# Side-chain requirements for an antibody Fv against MsrB

A site built largely from loops poses a mixed chemical problem: a binder must cover exposed nonpolar side chains while satisfying the charges and backbone groups between them. Here that site belongs to peptide methionine sulfoxide reductase MsrB from *Teredinibacter turnerae*, and the binder is an antibody Fv. All structures and binding effects described are computed, not measured.

Target sequence: MSDHNLKDDDYWRSKLTDEEFRICREKGTEMPFSGKYVDTTEAGTYLCRCCNTPLFKSLAKFDAGCGWPSFFEPLEKGVITEEMDTSLGMVRTEIMCEACGCHLGHVFTDGPQPTGLRYCVNSASIQFEEEKNQS

Starting design: VH: EVQLVQSGAEVKKPGSSVKVSCKASGYTFNKYAISWVRQAPGQGLEWMGVIFIRYRAINYAQKFQGRVTITADESTSTAYMELSSLRSEDTAVYYCARFSPSGDDKRYYWGQGTLVTVSS VL: NFMLTQPHSVSESPGKTVTISCTRSSGSIRSDYVQWYQQRPGSAPTTVIYEFKKRPSGVPDRFSGSIDSSSNSASLTISGLKTEDEADYYCQSYDAFLIIEVFGGGTKLTVL

Folding the sequences together gives this model.
């Protein structure tokens, strides 16, 4: 865990909206079809909402039809950590930002090629940085 | 002002179907979800299902799976709930309710209710 | 999916304070927002609290909401009780993953 995981709840409450804190730091779940990135198709990078670590590229984003933004792979190895989650009477794999521990959502094995994985991510846990055309 | 106006009361025979309408006004219809909730006489609120109108995504409570059909018509800003194979225990007031899965106004707004009476 | 359990009834005198509990049976109470609805006899429900503790405009500030992670519950508190507060009260939440809405069984508030 990086130095970002040493910060306390008061720090994160000062930087995040109530909704973002509930999801990112308290492991809340965003309502399906509610997030601002469910439908996004623009080219760019999705950053951790808490610490701005780049987590996913738009090229990995796909329409899973599940009501949350979905990615078939992280931007690079090691930016996302996984943990077993049994909180809803089922076994799921929680995903978190490695740098700061931000709760992102869950990963499933029903995703598309090439990885077969579906990273199902709360929009409130990420921030889109659109790729700009620059000369 | 958000308003949900439902169709009038109905009396039905067992084994028949009922289709309740819910006409929405005062907001952008497809930006919000519509839920259907019923209340039998003297009983609590019972969720039946939801439609996310923009995405045409629908989910039903397990109890009603196979008997309930929820639809929406964006051109008339009207949601519908149809319950088939009616039984006497389906006698209830049926409500539609709007909620925002996102955005600033996340309150439930309720229709006035539609009494459906199932009797032989 | 989970259940939300409320006491069947509560009563209290005018001017006093009452608290109505709403206990979630599995998963965290903090996972999904809790709403509170008031329903007077013969009327549709109306929202008195949303998103745990937010109060719509027009709802008196003597209505408040709270959550307690240790008991896995939400609470509606009504201070300065008035006879007009006599109604049924329902809590409601979501299982966002399963796309299910859950209502508590309801609590009848009597103001004696």
């Amino acid at each position: 865990m990086s130095d970002h995981n040493l910060k306390d709840d008061d720090y994160w409450r000062s930087k995040l909206t109530d909704e973002e804190f509930r999801i990112c730091r308290e492991k809340g779940t965003e309502m399906p079809f509610s997030g601002k990135y469910v439908d996004t198709t623009e080219a760019g990078t999705y950053l951790c909402r808490c610490c701005n670590t780049p987590l996913f590229k738009s090229l990995a984003k796909f329409d899973a039809g599940c009501g949350w933004p979905s990615f078939f792979e992280p931007l690079e190895k090691g930016v996302i950590t996984e943990e077993m989650d049994t909180s809803l009477g089922m076994v799921r794999t929680e995903i978190m930002c490695e740098a700061c521990g931000c709760h992102l959502g869950h990963v499933f094995t029903d995703g598309p090629q090439p990885t077969g994985l579906r990273y199902c991510v709360n929009s409130a846990s990420i921030q889109f940085e659109e790729e700009k055309n620059q000369s | 002002e958000v308003q949900l106006v439902q169709s009038g009361a109905e009396v039905k025979k067992p084994g028949s179907s009922v289709k309740v309408s819910c006409k929405a006004s005062g907001y952008t219809f497809n930006k919000y979800a519509i839920s259907w909730v019923r209340q039998a006489p003297g009983q609590g609120l019972e969720w039946m299902g939801v439609i996310f109108i923009r995405y045409r995504a629908i989910n039903y409570a397990q109890k009603f799976q196979g008997r309930v059909t929820i639809t929406a018509d964006e051109s008339t800003s009207t949601a519908y709930m149809e319950l088939s194979s009616l039984r006497s225990e389906d006698t209830a007031v049926y409500y539609c309710a709007r909620f925002s899965p996102s955005g600033d106004d996340k309150r439930y707004y309720w229709g006035q209710g539609t009494l459906v009476t199932v009797s032989s | 999916n989970f259940m939300l359990t409320q006491p069947h009834s509560v009563s209290e005198s005018p001017g006093k304070t009452v608290t109505i509990s709403c206990t979630r049976s599995s998963g965290s109470i903090r996972s999904d927002y809790v709403q509170w609805y008031q329903q007077r006899p013969g009327s549709a429900p109306t929202t008195v609290i949303y998103e745990f503790k937010k109060r719509p405009s027009g709802v008196p500030d003597r209505f408040s909401g709270s959550i307690d992670s240790s008991s896995n519950s939400a609470s509606l508190t009504i201070s300065g009780l008035k006879t007009e507060d006599e109604a049924d009260y329902y809590c409601q939440s979501y299982d966002a993953f399963l796309i299910i809405e859950v209502f508590g069984g309801g609590t009848k508030l009597t103001v004696l």

Binder residues carry the prefix H: (heavy chain) or L: (light chain) and are numbered sequentially along each chain; target residues have no prefix. Initially, CDR-H2 meets Pro32, Phe33, Val38 and Asp39, CDR-H3 meets Met31 and Ser34, and the light chain reaches from Glu19 to Phe108. Each round modifies the incumbent, the best design so far, and only replacements from an improved variant are carried forward.

## 1. H:p.Pro101Thr and L:p.Gly27Thr

Binding after H:p.Pro101Thr and L:p.Gly27Thr is predicted to be far worse than the incumbent's. Originally, H:Pro101 rests against Ser34 and hydrogen-bonds to it through the backbone, while L:Gly27 bonds backbone to backbone with Ser87. The variant cannot be placed reliably. Proline and glycine have unusual conformational preferences, so altered loop shape is plausible, but neither replacement is isolated.

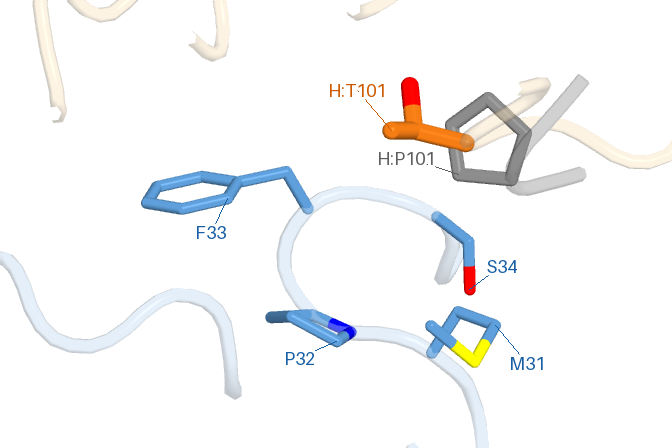
H:p.Pro101Thr beside Met31 and Ser34, with the old side chain gray, the new one orange and target residues blue. Throughout, dashed lines are the polar contacts of just the one model drawn; the description keeps to bonds found in a majority of the models.

## 2. L:p.Arg30Gly and L:p.Phe97Tyr

Together, L:p.Arg30Gly and L:p.Phe97Tyr are a predicted loss for binding. L:Gly30 gives up packing and a salt bridge with Glu26, gaining a backbone hydrogen bond to Arg22. L:Tyr97 hydrogen-bonds to His106 and retains Arg92, but exchanges Met90 and Phe108 for neighbours including Thr29 and Cys120. The new polar contacts may not repay the lost packing at either position.

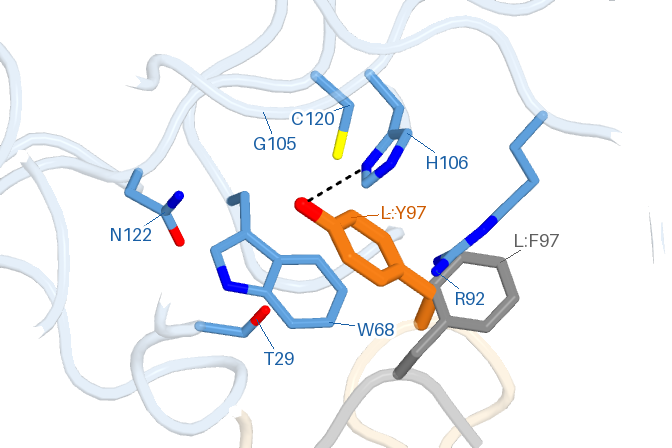
L:p.Phe97Tyr among Thr29, Arg92, His106 and Cys120.

## 3. H:p.Phe52Tyr, L:p.Tyr94Asp and L:p.Ile99Leu

With H:p.Phe52Tyr, L:p.Tyr94Asp and L:p.Ile99Leu, the modelled interface is likely far worse than the incumbent's. The original residues cover one nonpolar stretch: H:Phe52 lies on Pro32 and Phe33, L:Tyr94 on Met31, and L:Ile99 on Pro32. Disturbing all three may spoil the fit, although no dependable pose emerges to show how.

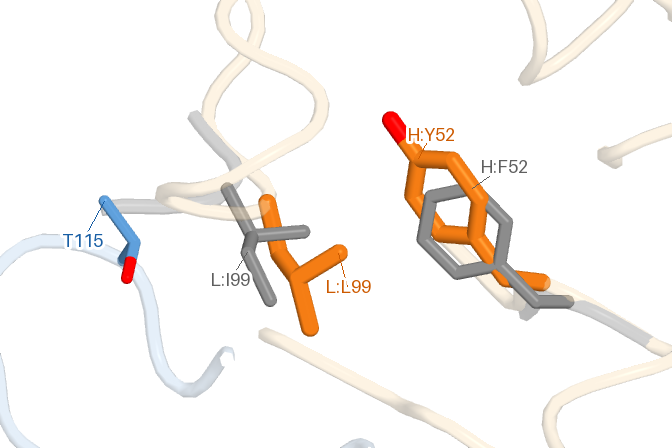
H:p.Phe52Tyr and L:p.Ile99Leu with Thr115, the old binder superimposed on the new pose.

## 4. H:p.Phe52Ile, H:p.Tyr55Trp and L:p.Ile99Asp

Given H:p.Phe52Ile, H:p.Tyr55Trp and L:p.Ile99Asp, the variant is expected to fall far short of the incumbent in binding. It removes a ring from Pro32 and Phe33, replaces the tyrosine that hydrogen-bonds to Asp39, and introduces a charge where isoleucine covers Pro32. Each could be costly, but the variant's placement is too uncertain to distinguish them.

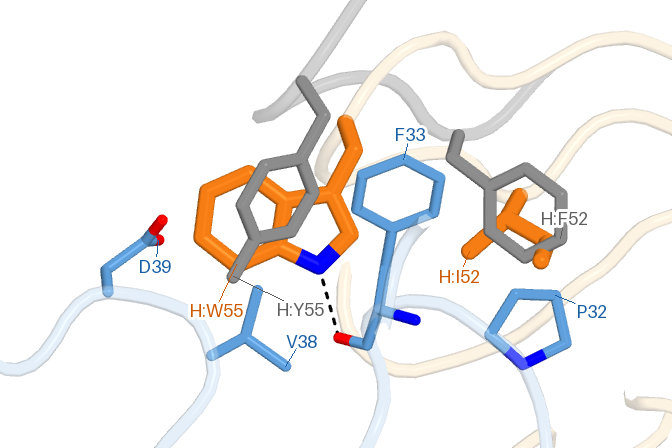
H:p.Tyr55Trp and H:p.Phe52Ile with Pro32, Phe33, Val38 and Asp39.

## 5. L:p.Arg30Tyr

For this binder, L:p.Arg30Tyr is predicted to be binding-neutral. Tyrosine loses the salt bridge to Glu26 but still lies against it, and adds a backbone hydrogen bond to Arg22. Elsewhere, Asp39 loses its salt bridge with H:Arg54 and its packing with H:Tyr55. Charge at L:30 therefore seems dispensable when packing remains.

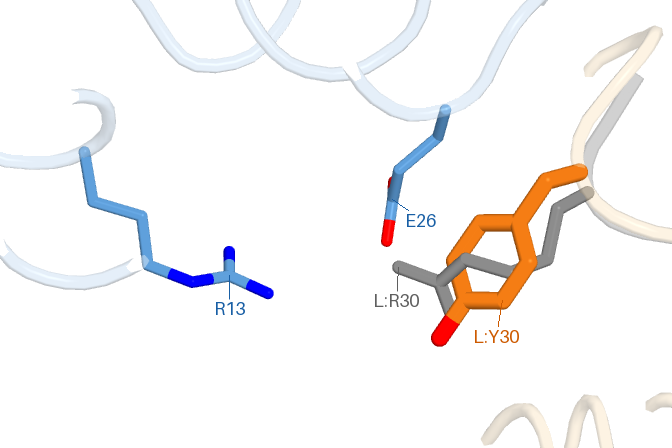
L:p.Arg30Tyr near Arg13 and Glu26.

## 6. H:p.Arg54Lys and L:p.Tyr94Asp

The affinity of the variant carrying H:p.Arg54Lys and L:p.Tyr94Asp is estimated to be close to the incumbent's. Lysine preserves the salt bridge to Asp39, and aspartate still contacts Met31, which gains H:Pro101 as a partner while losing L:Ala96. This tolerance suggests that L:p.Tyr94Asp alone does not explain round 3.

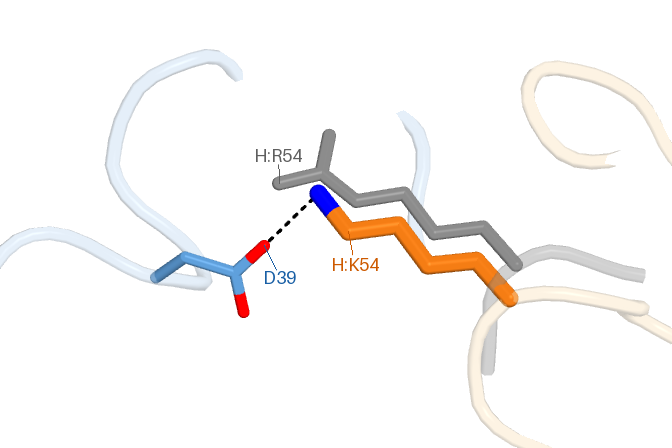
H:p.Arg54Lys opposite Asp39.

## 7. L:p.Phe52Tyr and L:p.Phe97Asp

Binding after L:p.Phe52Tyr and L:p.Phe97Asp is computed to be slightly worse than the incumbent's. Either ring at L:52 rests on Arg22. L:Asp97 abandons Met90 and Phe108 but meets Leu88 and forms a salt bridge with Arg92, perhaps a partial compensation. Backbone hydrogen bonds from the binder to Ser34 and Ser87 also disappear.

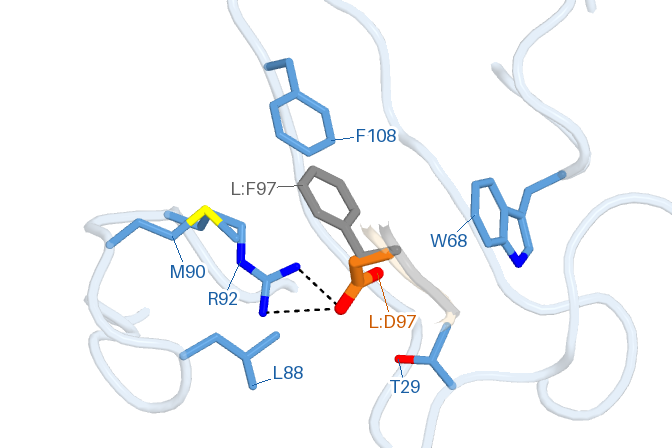
L:p.Phe97Asp among Leu88, Met90, Arg92 and Phe108.

## 8. L:p.Gly27Asp, L:p.Phe52Trp and L:p.Phe97Met

The combination of L:p.Gly27Asp, L:p.Phe52Trp and L:p.Phe97Met is modelled as binding-neutral. L:Asp27 trades the Ser87 backbone bond for contact with Leu88, L:Trp52 stays on Arg22, and L:Met97 shifts to Thr29 and Trp68. A new salt bridge between H:Lys106 and Glu19 may help balance the losses.

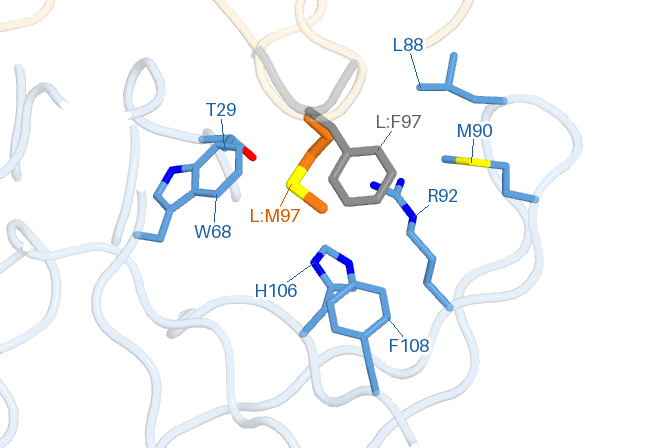
L:p.Phe97Met among Thr29, Trp68, Met90 and Phe108.

## 9. H:p.Phe52Tyr, L:p.Phe97Tyr and L:p.Glu101Met

With H:p.Phe52Tyr, L:p.Phe97Tyr and L:p.Glu101Met, the computed interface is likely far poorer than the incumbent's. Two packing rings acquire hydroxyls, while L:Glu101 has no persistent target contact to lose. No trustworthy pose results, leaving the cause open, although L:Tyr97 also features in the loss of round 2.

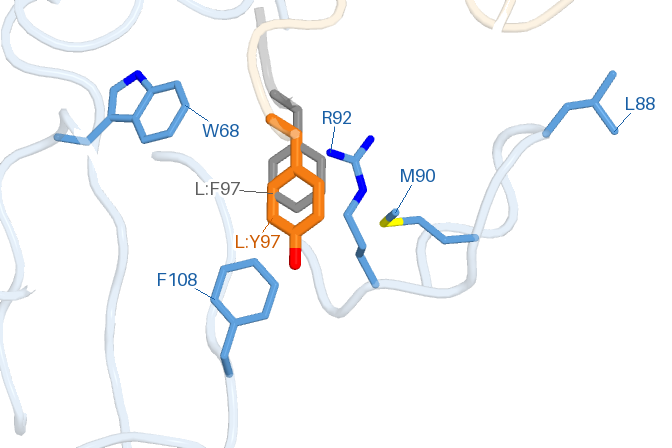
L:p.Phe97Tyr with Trp68, Met90, Arg92 and Phe108.

## 10. L:p.Ser26Tyr and L:p.Ser31Tyr

Given L:p.Ser26Tyr and L:p.Ser31Tyr, the variant is expected to surpass the incumbent in binding. L:Ser26 has no lasting contact, whereas L:Tyr26 reaches Leu88. L:Tyr31 keeps the serine's backbone hydrogen bonds to Arg22 and Thr29 and adds packing across Lys27, Gly28, Ser87 and Leu88. The rings probably help by burying more surface without displacing existing bonds. Both enter the new incumbent.

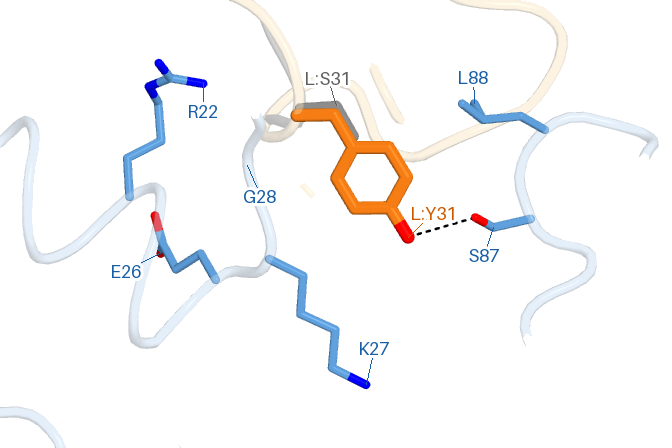
L:p.Ser31Tyr among Arg22, Lys27, Gly28, Ser87 and Leu88.

## 11. H:p.Arg54Asn and L:p.Asp32Tyr

For this binder, pairing H:p.Arg54Asn with L:p.Asp32Tyr is predicted to hinder binding severely. Asparagine cannot form the salt bridge to Asp39, and tyrosine adds bulk where L:Asp32 only grazes Arg22 and Thr29. Crowding is possible, but there is no reliable pose against which to check it.

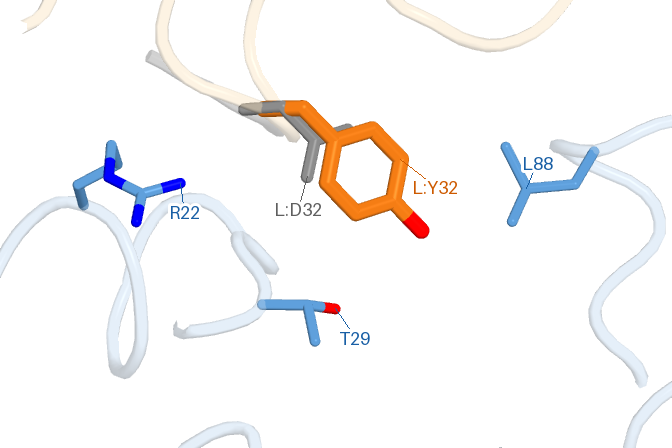
L:p.Asp32Tyr with Arg22, Thr29 and Leu88.

## 12. L:p.Gly27Tyr

The L:p.Gly27Tyr variant's affinity is estimated to be lower than the incumbent's. Tyrosine lies against Ser87 and Arg92 and hydrogen-bonds to the latter, yet the backbone bond to Ser87 vanishes and L:Tyr31 loses Leu88. Another large ring apparently rearranges CDR-L1 at the expense of its existing contacts.

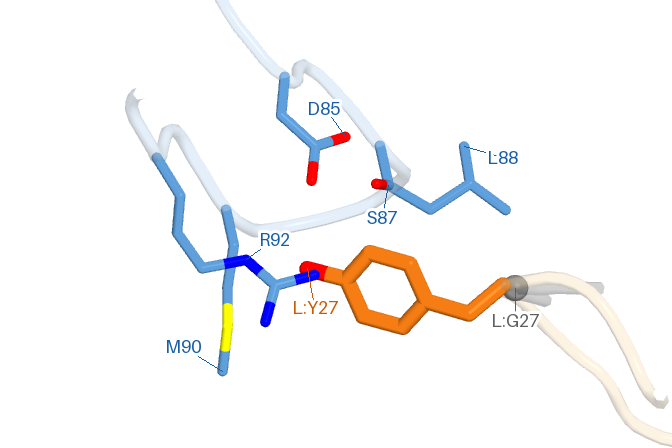
L:p.Gly27Tyr beside Ser87, Leu88 and Arg92.

## 13. H:p.Arg54His

With H:p.Arg54His, the modelled interface is likely on par with the incumbent's. The salt bridge to Asp39 dwindles to a marginal contact. Meanwhile, H:Ser102 gains a hydrogen bond to Glu19, and L:Tyr31 loses its bond to Thr29. The bridge appears nonessential, so its removal alone is unlikely to explain round 11.

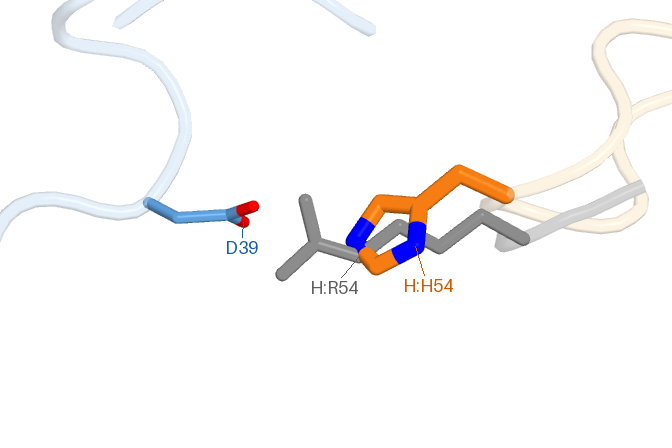
H:p.Arg54His opposite Asp39.

## 14. H:p.Phe52Tyr, H:p.Tyr108Met and L:p.Asp95Glu

Given H:p.Phe52Tyr, H:p.Tyr108Met and L:p.Asp95Glu, the variant is expected to bind better than the incumbent. H:Tyr52 retains Pro32 and Phe33, and neither residue at H:108 steadily touches the target. The longer L:Glu95 settles against Leu88, which aspartate scarcely reaches. That contact may contribute, but credit cannot be divided, and all three replacements are carried forward. H:Tyr52, present in the large losses of rounds 3 and 9, is evidently tolerated in this setting.

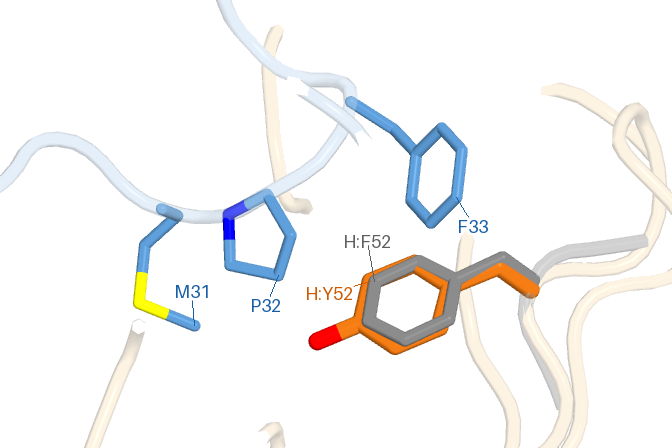
H:p.Phe52Tyr beside Met31, Pro32 and Phe33.

## 15. L:p.Leu98Lys

For this binder, L:p.Leu98Lys is predicted to leave binding about unchanged. Lysine gives up leucine's contact with Met90 and brings a positive charge near Arg92, while Asp39 loses its contacts with H:Arg54 and H:Tyr55. Compensation may come from L:Tyr26, which now reaches Ser87 and Met90, and from a hydrogen bond between L:Tyr33 and Arg22. Leucine is retained.

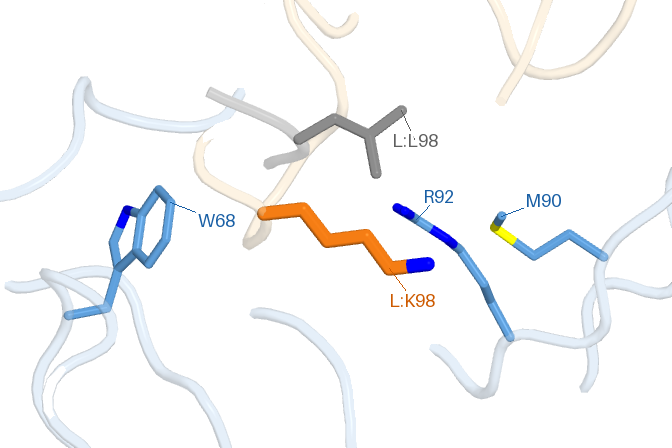
L:p.Leu98Lys near Trp68, Met90 and Arg92.

## 16. L:p.Tyr26Leu

The L:p.Tyr26Leu variant's affinity is estimated to be higher than the incumbent's, and the replacement is kept. Tyrosine rests on Leu88, whereas leucine only brushes Ser87 and Leu88. These contacts do not explain the gain, but the result indicates that a ring is unnecessary here.

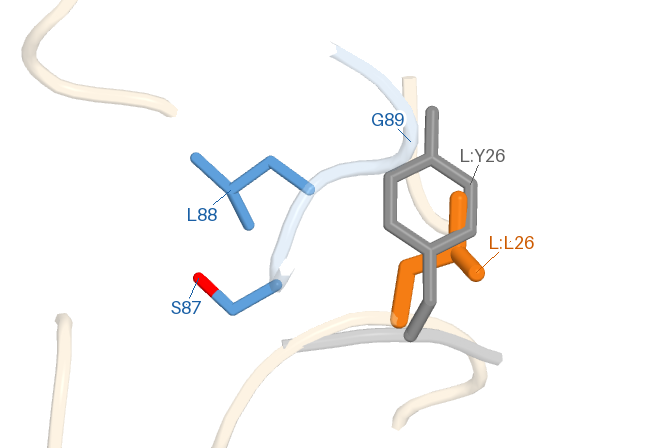
L:p.Tyr26Leu beside Ser87, Leu88 and Gly89.

## The resulting design and the preferences of the site

The best design overall comes from round 16: VH: EVQLVQSGAEVKKPGSSVKVSCKASGYTFNKYAISWVRQAPGQGLEWMGVIYIRYRAINYAQKFQGRVTITADESTSTAYMELSSLRSEDTAVYYCARFSPSGDDKRMYWGQGTLVTVSS VL: NFMLTQPHSVSESPGKTVTISCTRSLGSIRYDYVQWYQQRPGSAPTTVIYEFKKRPSGVPDRFSGSIDSSSNSASLTISGLKTEDEADYYCQSYEAFLIIEVFGGGTKLTVL

Relative to the start, it carries H:p.Phe52Tyr, H:p.Tyr108Met, L:p.Ser26Leu, L:p.Ser31Tyr and L:p.Asp95Glu. Its predicted binding is far better, with moderate confidence in the modelled interface.

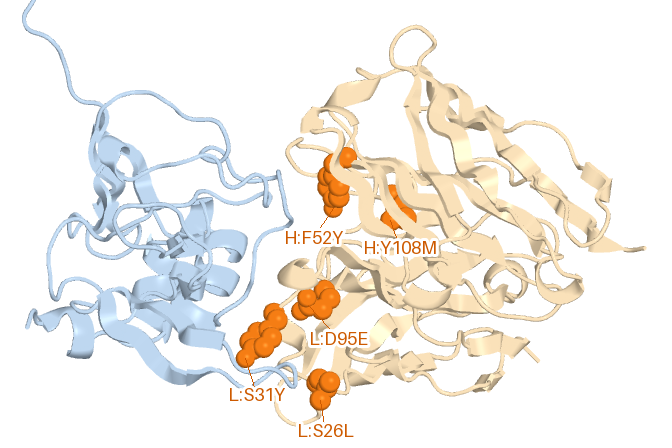
The whole final complex, with the target pale blue, the binder pale orange and side chains differing from the start as orange spheres.

The predictions favor aromatic and aliphatic cover for Met31, Pro32 and Phe33, supplied chiefly by H:Tyr52, H:Tyr55, H:Phe99 and L:Ile99. In CDR-L1 they favor tyrosine at L:31, spanning two target loops with its backbone bonds intact, leucine at L:26, and glycine over tyrosine at L:27. Phenylalanine suits L:97 against Met90, Arg92 and Phe108, with methionine tolerated in combination. L:Glu95, H:Met108 and H:Tyr52 are supported as a gain only jointly.

Individual salt bridges appear less important: H:54 accepts lysine or histidine, and L:30 accepts tyrosine. The predictions discourage a bulky ring at L:27 and, less certainly because the replacements occur in groups, tyrosine or aspartate at L:97, glycine at L:30, tyrosine at L:32, and changes to H:Tyr55, H:Pro101 or L:Ile99.